# Fitting a nanobody to the surface of cytidine deaminase

A protein surface that mixes charged side chains, apolar patches and exposed backbone poses a problem of exchange. Covering its apolar groups is generally favorable, but each polar group stripped of water needs a suitable partner in return. Here the surface belonged to cytidine deaminase, and the partners had to come from a nanobody with three variable loops, CDR1, CDR2 and CDR3. Every structure and outcome below was computed, and none was measured.

Target sequence: MAVPLDELLKAARAASQSAYCPYSKFPVGAAVLAGSRIFTGANIENASFGLTLCAERTAIFAAIIAGERTIDALALACVNAPTDAESNLRMPCGACRQVLAEFAGPETPVAVDGAGTTTLGVLLPLAFRLHGQSGR

Starting nanobody: ELQLVESGGGLVQAGGSLTVSCAASGFTIRTYLMGWSRQAPGKERELVAYIFGESSIDYEDTVKGRFTISRDNAKNTLYLQMNSLKPEDTAMYYCARVRLTGNRFAYWGQGTQVTVSG

Backbone model:
């Protein structure tokens, strides 16, 4: 039975409207499926760029705070990305891939608006782990 | 309190039709991945259909074209319309909040029995 990735993509696009991105002017929305619900996020930038929170992390953290411990799918939408931009410009950054890997296994689908669907294992092969944790 | 109450089961002849329904209370079904599962005697519970959001609906392969899931958000009620029923559709049918990864069910009711004879 298929994961509802189209609903996640729609939610990710809508969530980008909540972005705080005065420095890049590049709103990004994200949605995760956790348990039986969608949780959304958007990028929240900081003048100290290392403190910027990506959309993926805000969505993941919302799910975790609500009591979920496993992320079943992620969708990402960069709504202002140029139509001819390379797909790698729309992909999650390396830090966000590692944050997802804390709560998700390698088969977890990652849908990227305008760039198709992949899995966490393709995006982050041999993910770093401190224990024999299963990314369920 | 969270409750899912299934109804509408019964005995039906092969080739017949039946609709089961599920009244939910304590939460709003519109914001959840909702589905129907079934458990035949001696078998594991299996997800039959789900509905999520405005247009995400999917079915287990053996029921595609015969079963239709729907919901009425105003009544907070989920439905499964079952047509062209076969004896192998005989099972206890459960309404559930569904987690697709690992085929897990986050919460379910007591079920309604559907028995298909012939």
């Amino acid at each position: 039975m298929a994961v509802p990735l189209d609903e996640l993509l729609k939610a990710a696009r809508a969530a980008s409207q909540s972005a705080y991105c005065p420095y890049s002017k590049f709103p990004v929305g994200a949605a995760v499926l956790a348990g039986s619900r969608i949780f959304t996020g958007a990028n929240i930038e900081n003048a100290s760029f290392g403190l910027t929170l990506c959309a993926e992390r805000t969505a993941i953290f919302a799910a975790i705070i609500a009591g979920e411990r496993t992320i079943d799918a992620l969708a990402l939408a960069c709504v202002n990305a140029p139509t001819d931009a390379e797909s790698n410009l729309r992909m999650p950054c390396g830090a966000c891939r590692q944050v997802l890997a804390e709560f998700a296994g390698p088969e977890t689908p990652v849908a990227v608006d305008g760039a198709g669907t992949t899995t966490l294992g393709v995006l982050l092969p041999l993910a770093f782990r401190l224990h024999g944790q299963s990314g369920r | 309190e969270l409750q899912l109450v299934e109804s509408g089961g019964g005995l039906v002849q092969a080739g017949g039709s039946l609709t089961v329904s599920c009244a939910a209370s304590g939460f709003t079904i519109r914001t959840y991945l909702m589905g129907w599962s079934r458990q035949a005697p001696g078998k594991e519970r299996e997800l039959v259909a789900y509905i999520f959001g405005e247009s995400s609906i999917d079915y287990e392969d053996t029921v595609k074209g015969r079963f239709t899931i729907s919901r009425d958000n105003a009544k907070n009620t989920l439905y499964l319309q079952m047509n062209s029923l076969k004896p192998e559709d005989t099972a206890m049918y459960y309404c559930a909040r569904v987690r697709l990864t690992g085929n897990r069910f986050a919460y379910w009711g007591q079920g309604t029995q559907v028995t298909v004879s012939g």

Numbering runs sequentially along each chain and follows no antibody scheme. Target residues are always identified as such, and all others belong to the binder. At each step, a script mutated the best design so far, called the parent.

## Step 1: Y32S/R97S

Replacing Y32 in CDR1 and R97 in CDR3 with serine reduced predicted binding. An aromatic ring and a long cationic side chain each gave way to a small hydroxyl-bearing one. Neither the starting design nor the variant could be placed reliably on the target, so contacts offered no explanation. The starting design remained the parent.

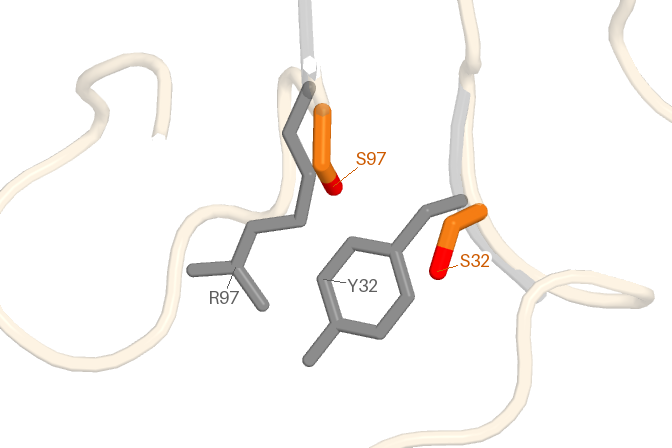
Y32S/R97S with the old binder laid onto the new pose, old side chains in gray and new in orange; target residues, blue in close-ups, are too distant to be drawn here. Each close-up shows one of several predicted models, with close polar atoms joined by dashes; the text goes by what most predictions agree on, which may be fewer bonds.

## Step 2: F52L/S56G

The CDR2 pair F52L/S56G ranked higher and became the parent. A defined pose emerged, with L52 resting against target P4 and I38, while G56 grazed target P4 and E7. Leucine plausibly suited this small apolar patch, and glycine may have given the loop room to settle, but their contributions were not separated.

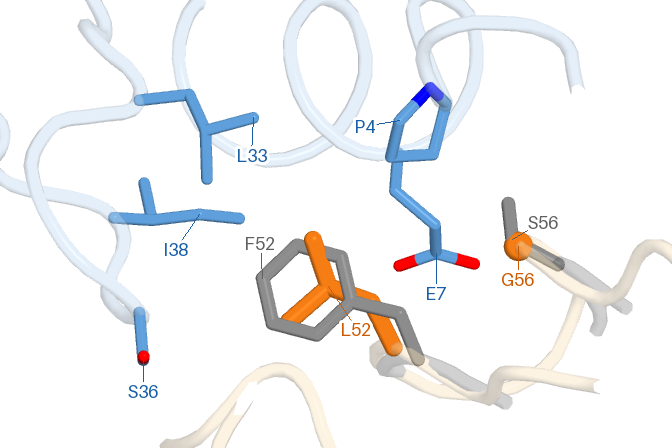
F52L/S56G with target P4, E7, L33, S36 and I38.

## Step 3: T101K

T101K, in CDR3, brought a predicted gain and was carried forward. Threonine had hydrogen-bonded to target D72, whereas lysine lay against that residue. Elsewhere, binder L33 gained contact with target L33. A longer, positively charged side chain probably complemented the acidic neighborhood well enough to outweigh the lost hydrogen bond.

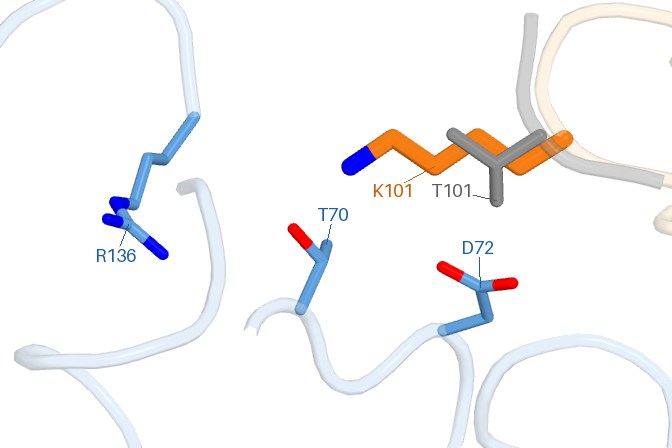
T101K with target T70, D72 and R136.

## Step 4: Y32D/L33S

Y32D/L33S, in CDR1, caused a large predicted loss and was discarded. In the parent, Y32 lay across target S36 and R37. Binder L33 touched target L33 and S36 and shared a backbone-to-backbone hydrogen bond with the latter. The variant had no dependable pose, suggesting that the small polar replacements could not support this stretch of the interface.

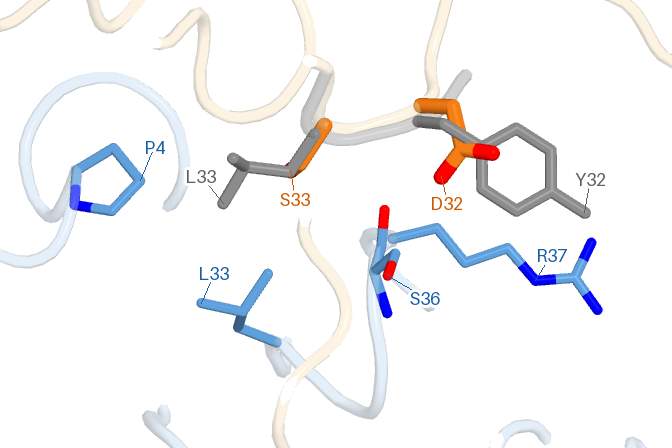
Y32D/L33S laid onto the parent's pose, with target P4, L33, S36 and R37.

## Step 5: S55D

With S55D in CDR2, the design ranked lower, and serine stayed. S55 had hydrogen-bonded to target E7 through both backbone and side chain. Aspartate kept the backbone bond and formed a salt bridge with target K10, but it also put negative charge beside target E7. Exchanging a hydrogen-bond donor for a repelling carboxylate apparently cost more than the bridge returned.

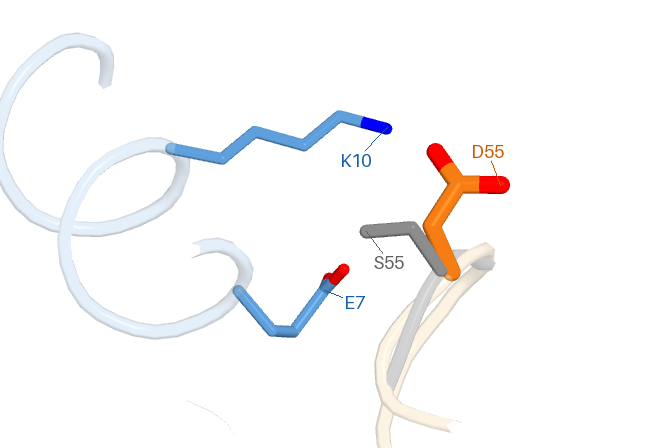
S55D with target E7 and K10.

## Step 6: T31E/A106K

Predicted binding was improved by T31E/A106K, and both mutations entered the parent. In CDR1, T31 had brushed target S36, R37 and I38, and E31 kept only the first two. In CDR3, A106 had lacked a lasting partner, while K106 lightly touched target G35, S36 and E68. Packing between binder L33 and target L33 was lost.

These contacts explained little. Each new charge lay near an opposite one on the target, so loose electrostatic attraction was a possible cause, though neither mutation was tested alone.

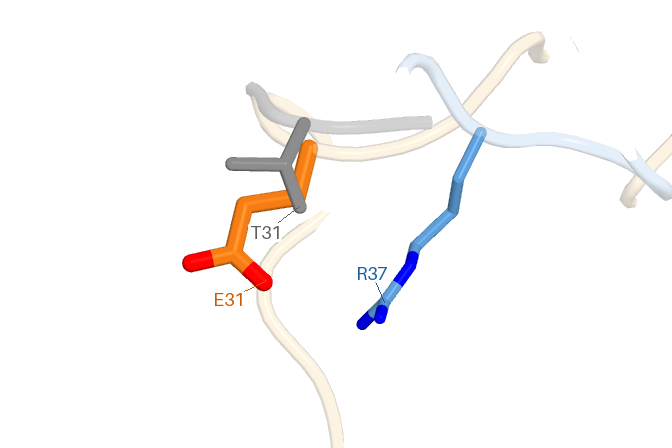
T31E with target R37.

## Step 7: G53V/Y59I

The CDR2 variant G53V/Y59I was far inferior by the score and was dropped. G53 had only skimmed target E7, as Y59 had target M1, yet the variant no longer docked convincingly. Losing such faint contacts hardly accounted for that. Both replacements were branched next to the backbone and may have restricted the shape of the loop.

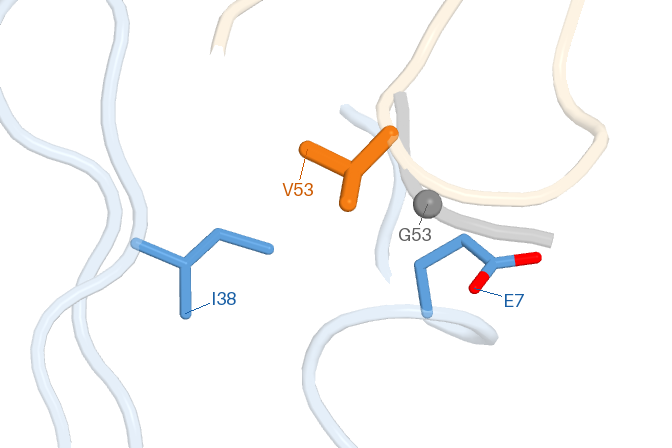
G53V with target E7 and I38.

## Step 8: G53E

G53E was predicted to be harmful, so the parent kept its glycine. Glutamate pressed against target E7, which glycine had scarcely reached, and a backbone hydrogen bond to that residue moved from E54 to G56. The shift suggested that CDR2 had to rearrange to accommodate a side chain. Bringing two acids together may have added to the cost.

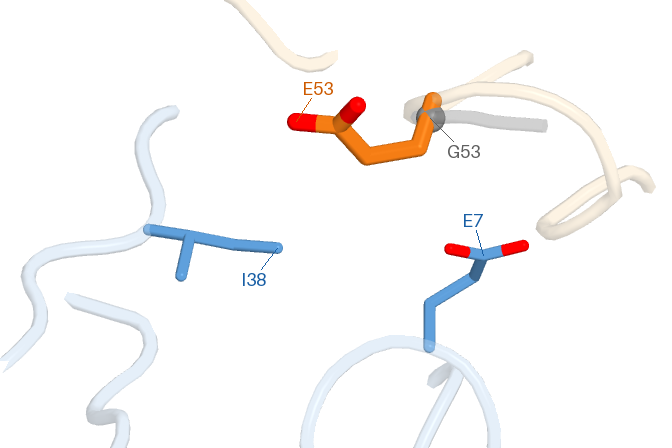
G53E with target E7 and I38.

## Step 9: Y59R/R97N

Y59R/R97N ranked far lower and was not retained. Position 59 in CDR2 gave up its light touch on target M1, while position 97 in CDR3 still grazed target S36.

The larger changes lay elsewhere. E31 gained a salt bridge with target R37 and a backbone hydrogen bond with target I38, and V98 met target M1. However, Y50 left target P4, and D58 lost target M1 and A2. The binder seemed to have shifted at the expense of its hold on the target's N-terminus.

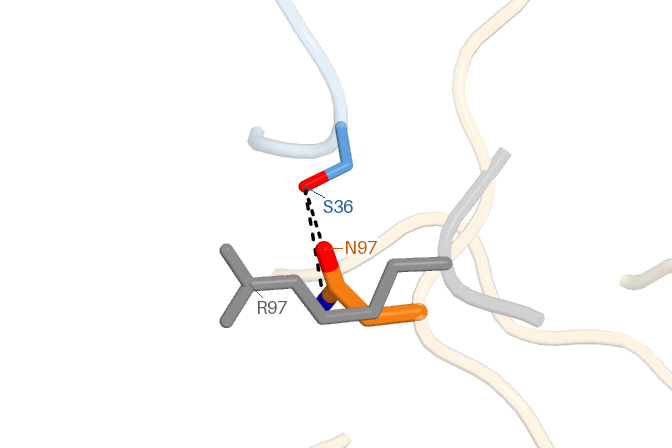
R97N with target S36.

## Step 10: Y50V/K101N

Predicted binding was greatly reduced by Y50V/K101N, and the parent stood. Y50 in CDR2 had covered target M1 and P4 and hydrogen-bonded to the backbone of target A2. In this parent, K101 lay against target D72, formed a salt bridge with target E107 and hydrogen-bonded to the backbone of target R136. The variant had no trustworthy pose. Its shorter side chains presumably fell short of these partners, and either mutation could have been responsible.

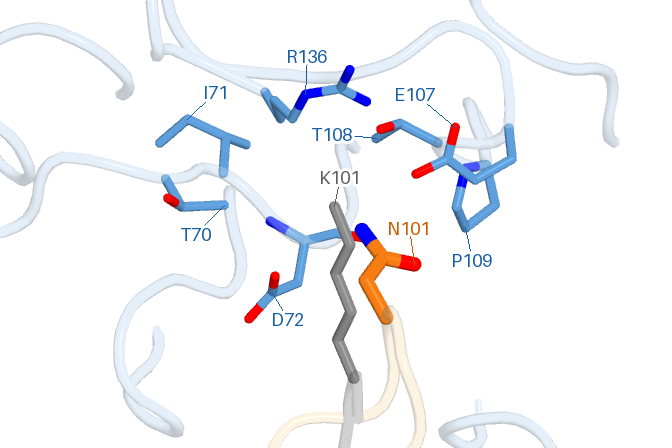
K101N with nearby target residues, including T70, D72, E107 and R136.

## Step 11: L33I/L52Y

A large predicted loss followed L33I/L52Y, and both leucines were kept. I33 in CDR1 preserved the packing and backbone bond with target S36 and also reached target L33. Y52 in CDR2 retained contact with target I38 and added target E7. Meanwhile, V98 lost its backbone hydrogen bond to target S36. The altered shapes may have displaced CDR3, spoiling the overall fit despite the extra local contact.

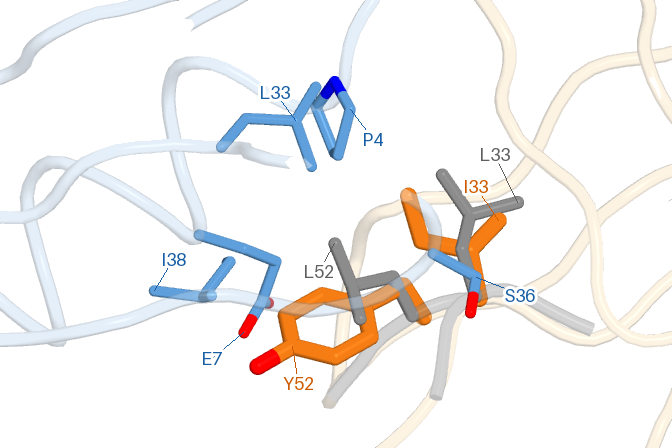
L33I/L52Y with target P4, E7, L33, S36 and I38.

## Step 12: L33R

On its own, L33R was predicted to be very harmful and was rejected. Leucine had nestled against target S36 with their backbones hydrogen-bonded, but with arginine no reliable placement was found. A long, charged side chain was probably difficult to accommodate where the two backbones met, close to the apolar target L33.

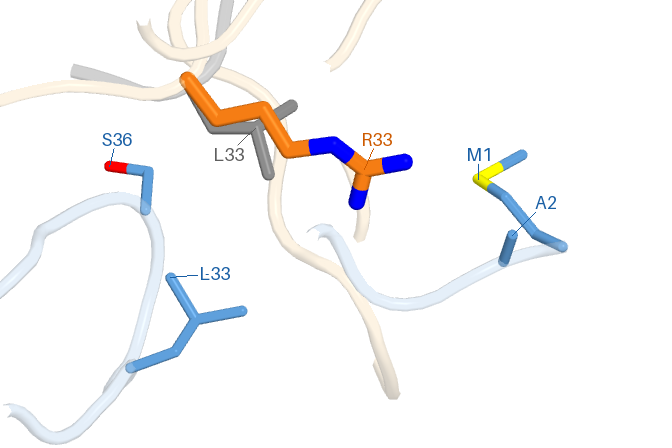
Binder L33R with target M1, A2, L33 and S36.

## Step 13: L33P/Y50W

L33P/Y50W ranked far below the parent and was set aside. Its pose was too uncertain to assign contacts. Proline lacks an amide hydrogen and constrains the backbone, which could have disrupted the pairing of position 33 with target S36. Tryptophan is bulkier than tyrosine and has no hydroxyl, so it may have fitted poorly where Y50 had engaged target M1, A2 and P4.

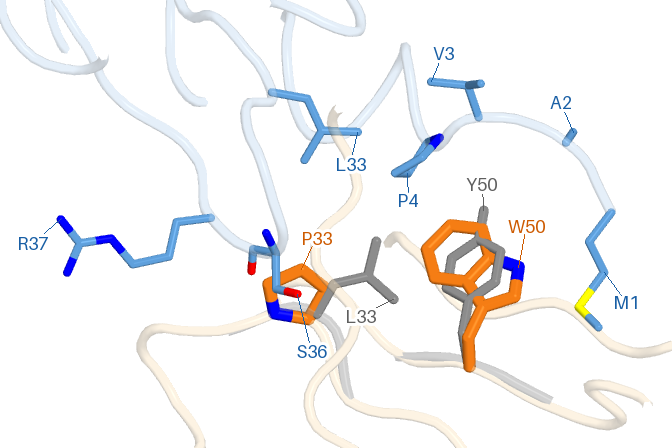
L33P/Y50W laid onto the parent's pose, with target M1 through P4, L33, S36 and R37.

## Step 14: K101H

K101H sharply reduced predicted binding, leaving lysine in place. Histidine touched and hydrogen-bonded to target D72 but lacked lysine's links to target E107 and R136. Nearby in CDR3, R99 switched its salt bridge from target D72 to target E68, and L100 met target V3. Being shorter and mostly neutral, histidine probably lacked the reach and charge suited to this acidic patch, as did threonine and asparagine.

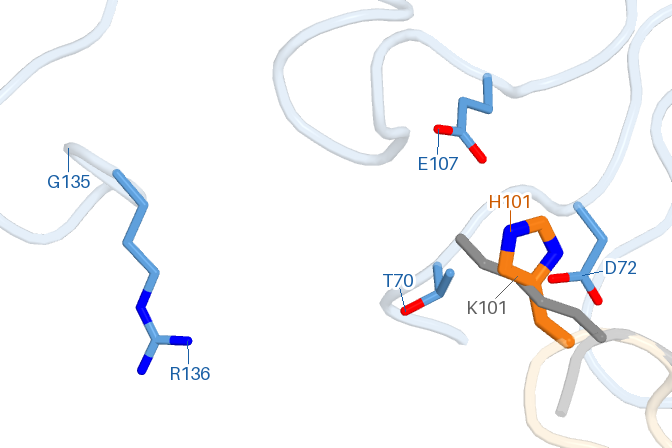
K101H with target T70, D72, E107, G135 and R136.

## Step 15: G53Q/Y59L

By the score, G53Q/Y59L was far inferior to the parent, which was retained. In CDR2, Q53 leaned on target E7 and A11, while L59 lost touch with target M1. E31 again engaged target R37 and I38, and L52 reached target E7. In exchange, S55 lost its side-chain hydrogen bond to target E7, binder L33 its packing with target S36, and D58 its packing with target M1. Crowding at position 53 was again plausible, although the loss of Y59 may also have mattered.

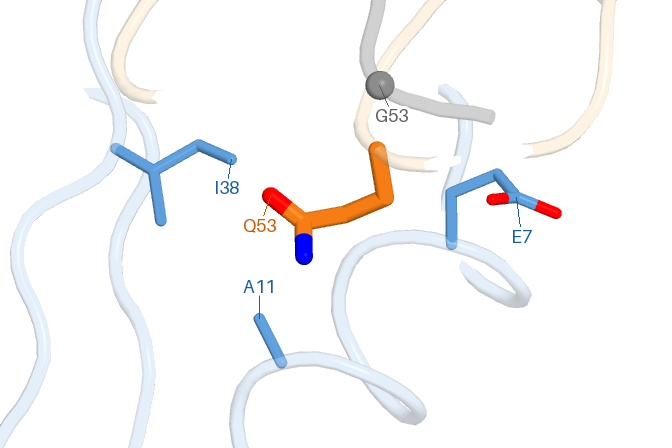
G53Q with target E7, A11 and I38.

## Step 16: D58Y

The CDR2 mutation D58Y produced a large predicted loss and was not adopted. Aspartate had sat against target M1 and hydrogen-bonded to the backbone of target A2, whereas tyrosine found no stable partner. Y50 parted from target P4, V98 from target S36, and R99 from its salt bridge with target D72.

New salt bridges, from E31 to target R37 and from R99 to target E68, did not compensate, nor did contact between L100 and target M1. The compact carboxylate appeared to help align the whole interface.

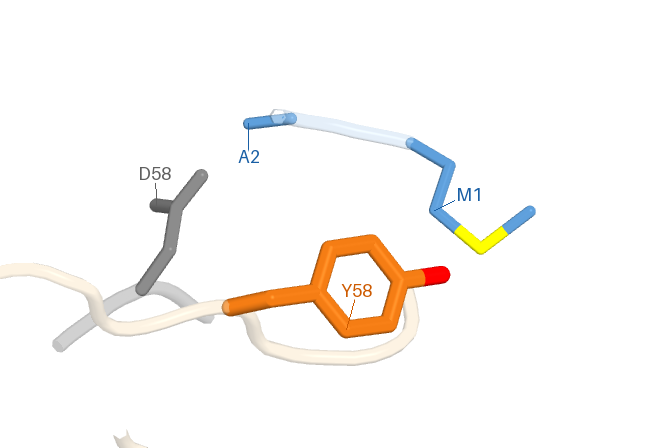
D58Y with target M1 and A2.

## The resulting design and its site

The best design emerged from step 6 and carried T31E/F52L/S56G/T101K/A106K. It ranked far higher than the start, and its interface was predicted with moderate confidence.

Final sequence: ELQLVESGGGLVQAGGSLTVSCAASGFTIREYLMGWSRQAPGKERELVAYILGESGIDYEDTVKGRFTISRDNAKNTLYLQMNSLKPEDTAMYYCARVRLKGNRFKYWGQGTQVTVSG

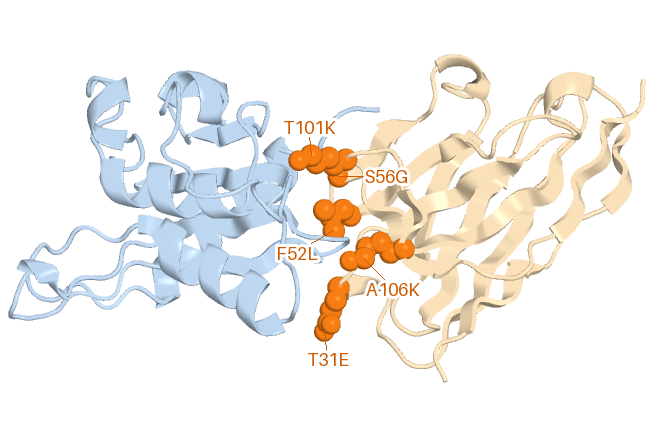
The whole final complex, with the target in pale blue, the binder in pale orange and side chains that differ from the start as orange spheres.

The predictions favored a binder that held the target's N-terminus through both packing and hydrogen bonds to its backbone, using tyrosine at 50 and aspartate at 58, with framework L47 against target M1. Around target S36 to I38, they favored an aromatic ring at 32 and leucines at 33 and 52, supported by backbone hydrogen bonds from binder L33 and V98. The evidence for positions 32, 50 and 52 came only from paired mutations.

Along the target's helix, the preferred arrangement was glycine at 53, a neutral hydrogen-bond donor at 55 facing target E7, and E54 paired with target K10. The acidic patch was best matched by long, positive side chains, with R99 bridging to target D72 and K101 to target E107.

The predictions argued against added acids beside target E7, arginine at 33, bulk at 53 or 58, and shorter neutral residues at 101. Replacing Y59 or R97 also accompanied losses, though neither was changed alone. Above all, they favored preserving the hydrogen bonds to target A2, E7 and S36 over acquiring new contacts elsewhere.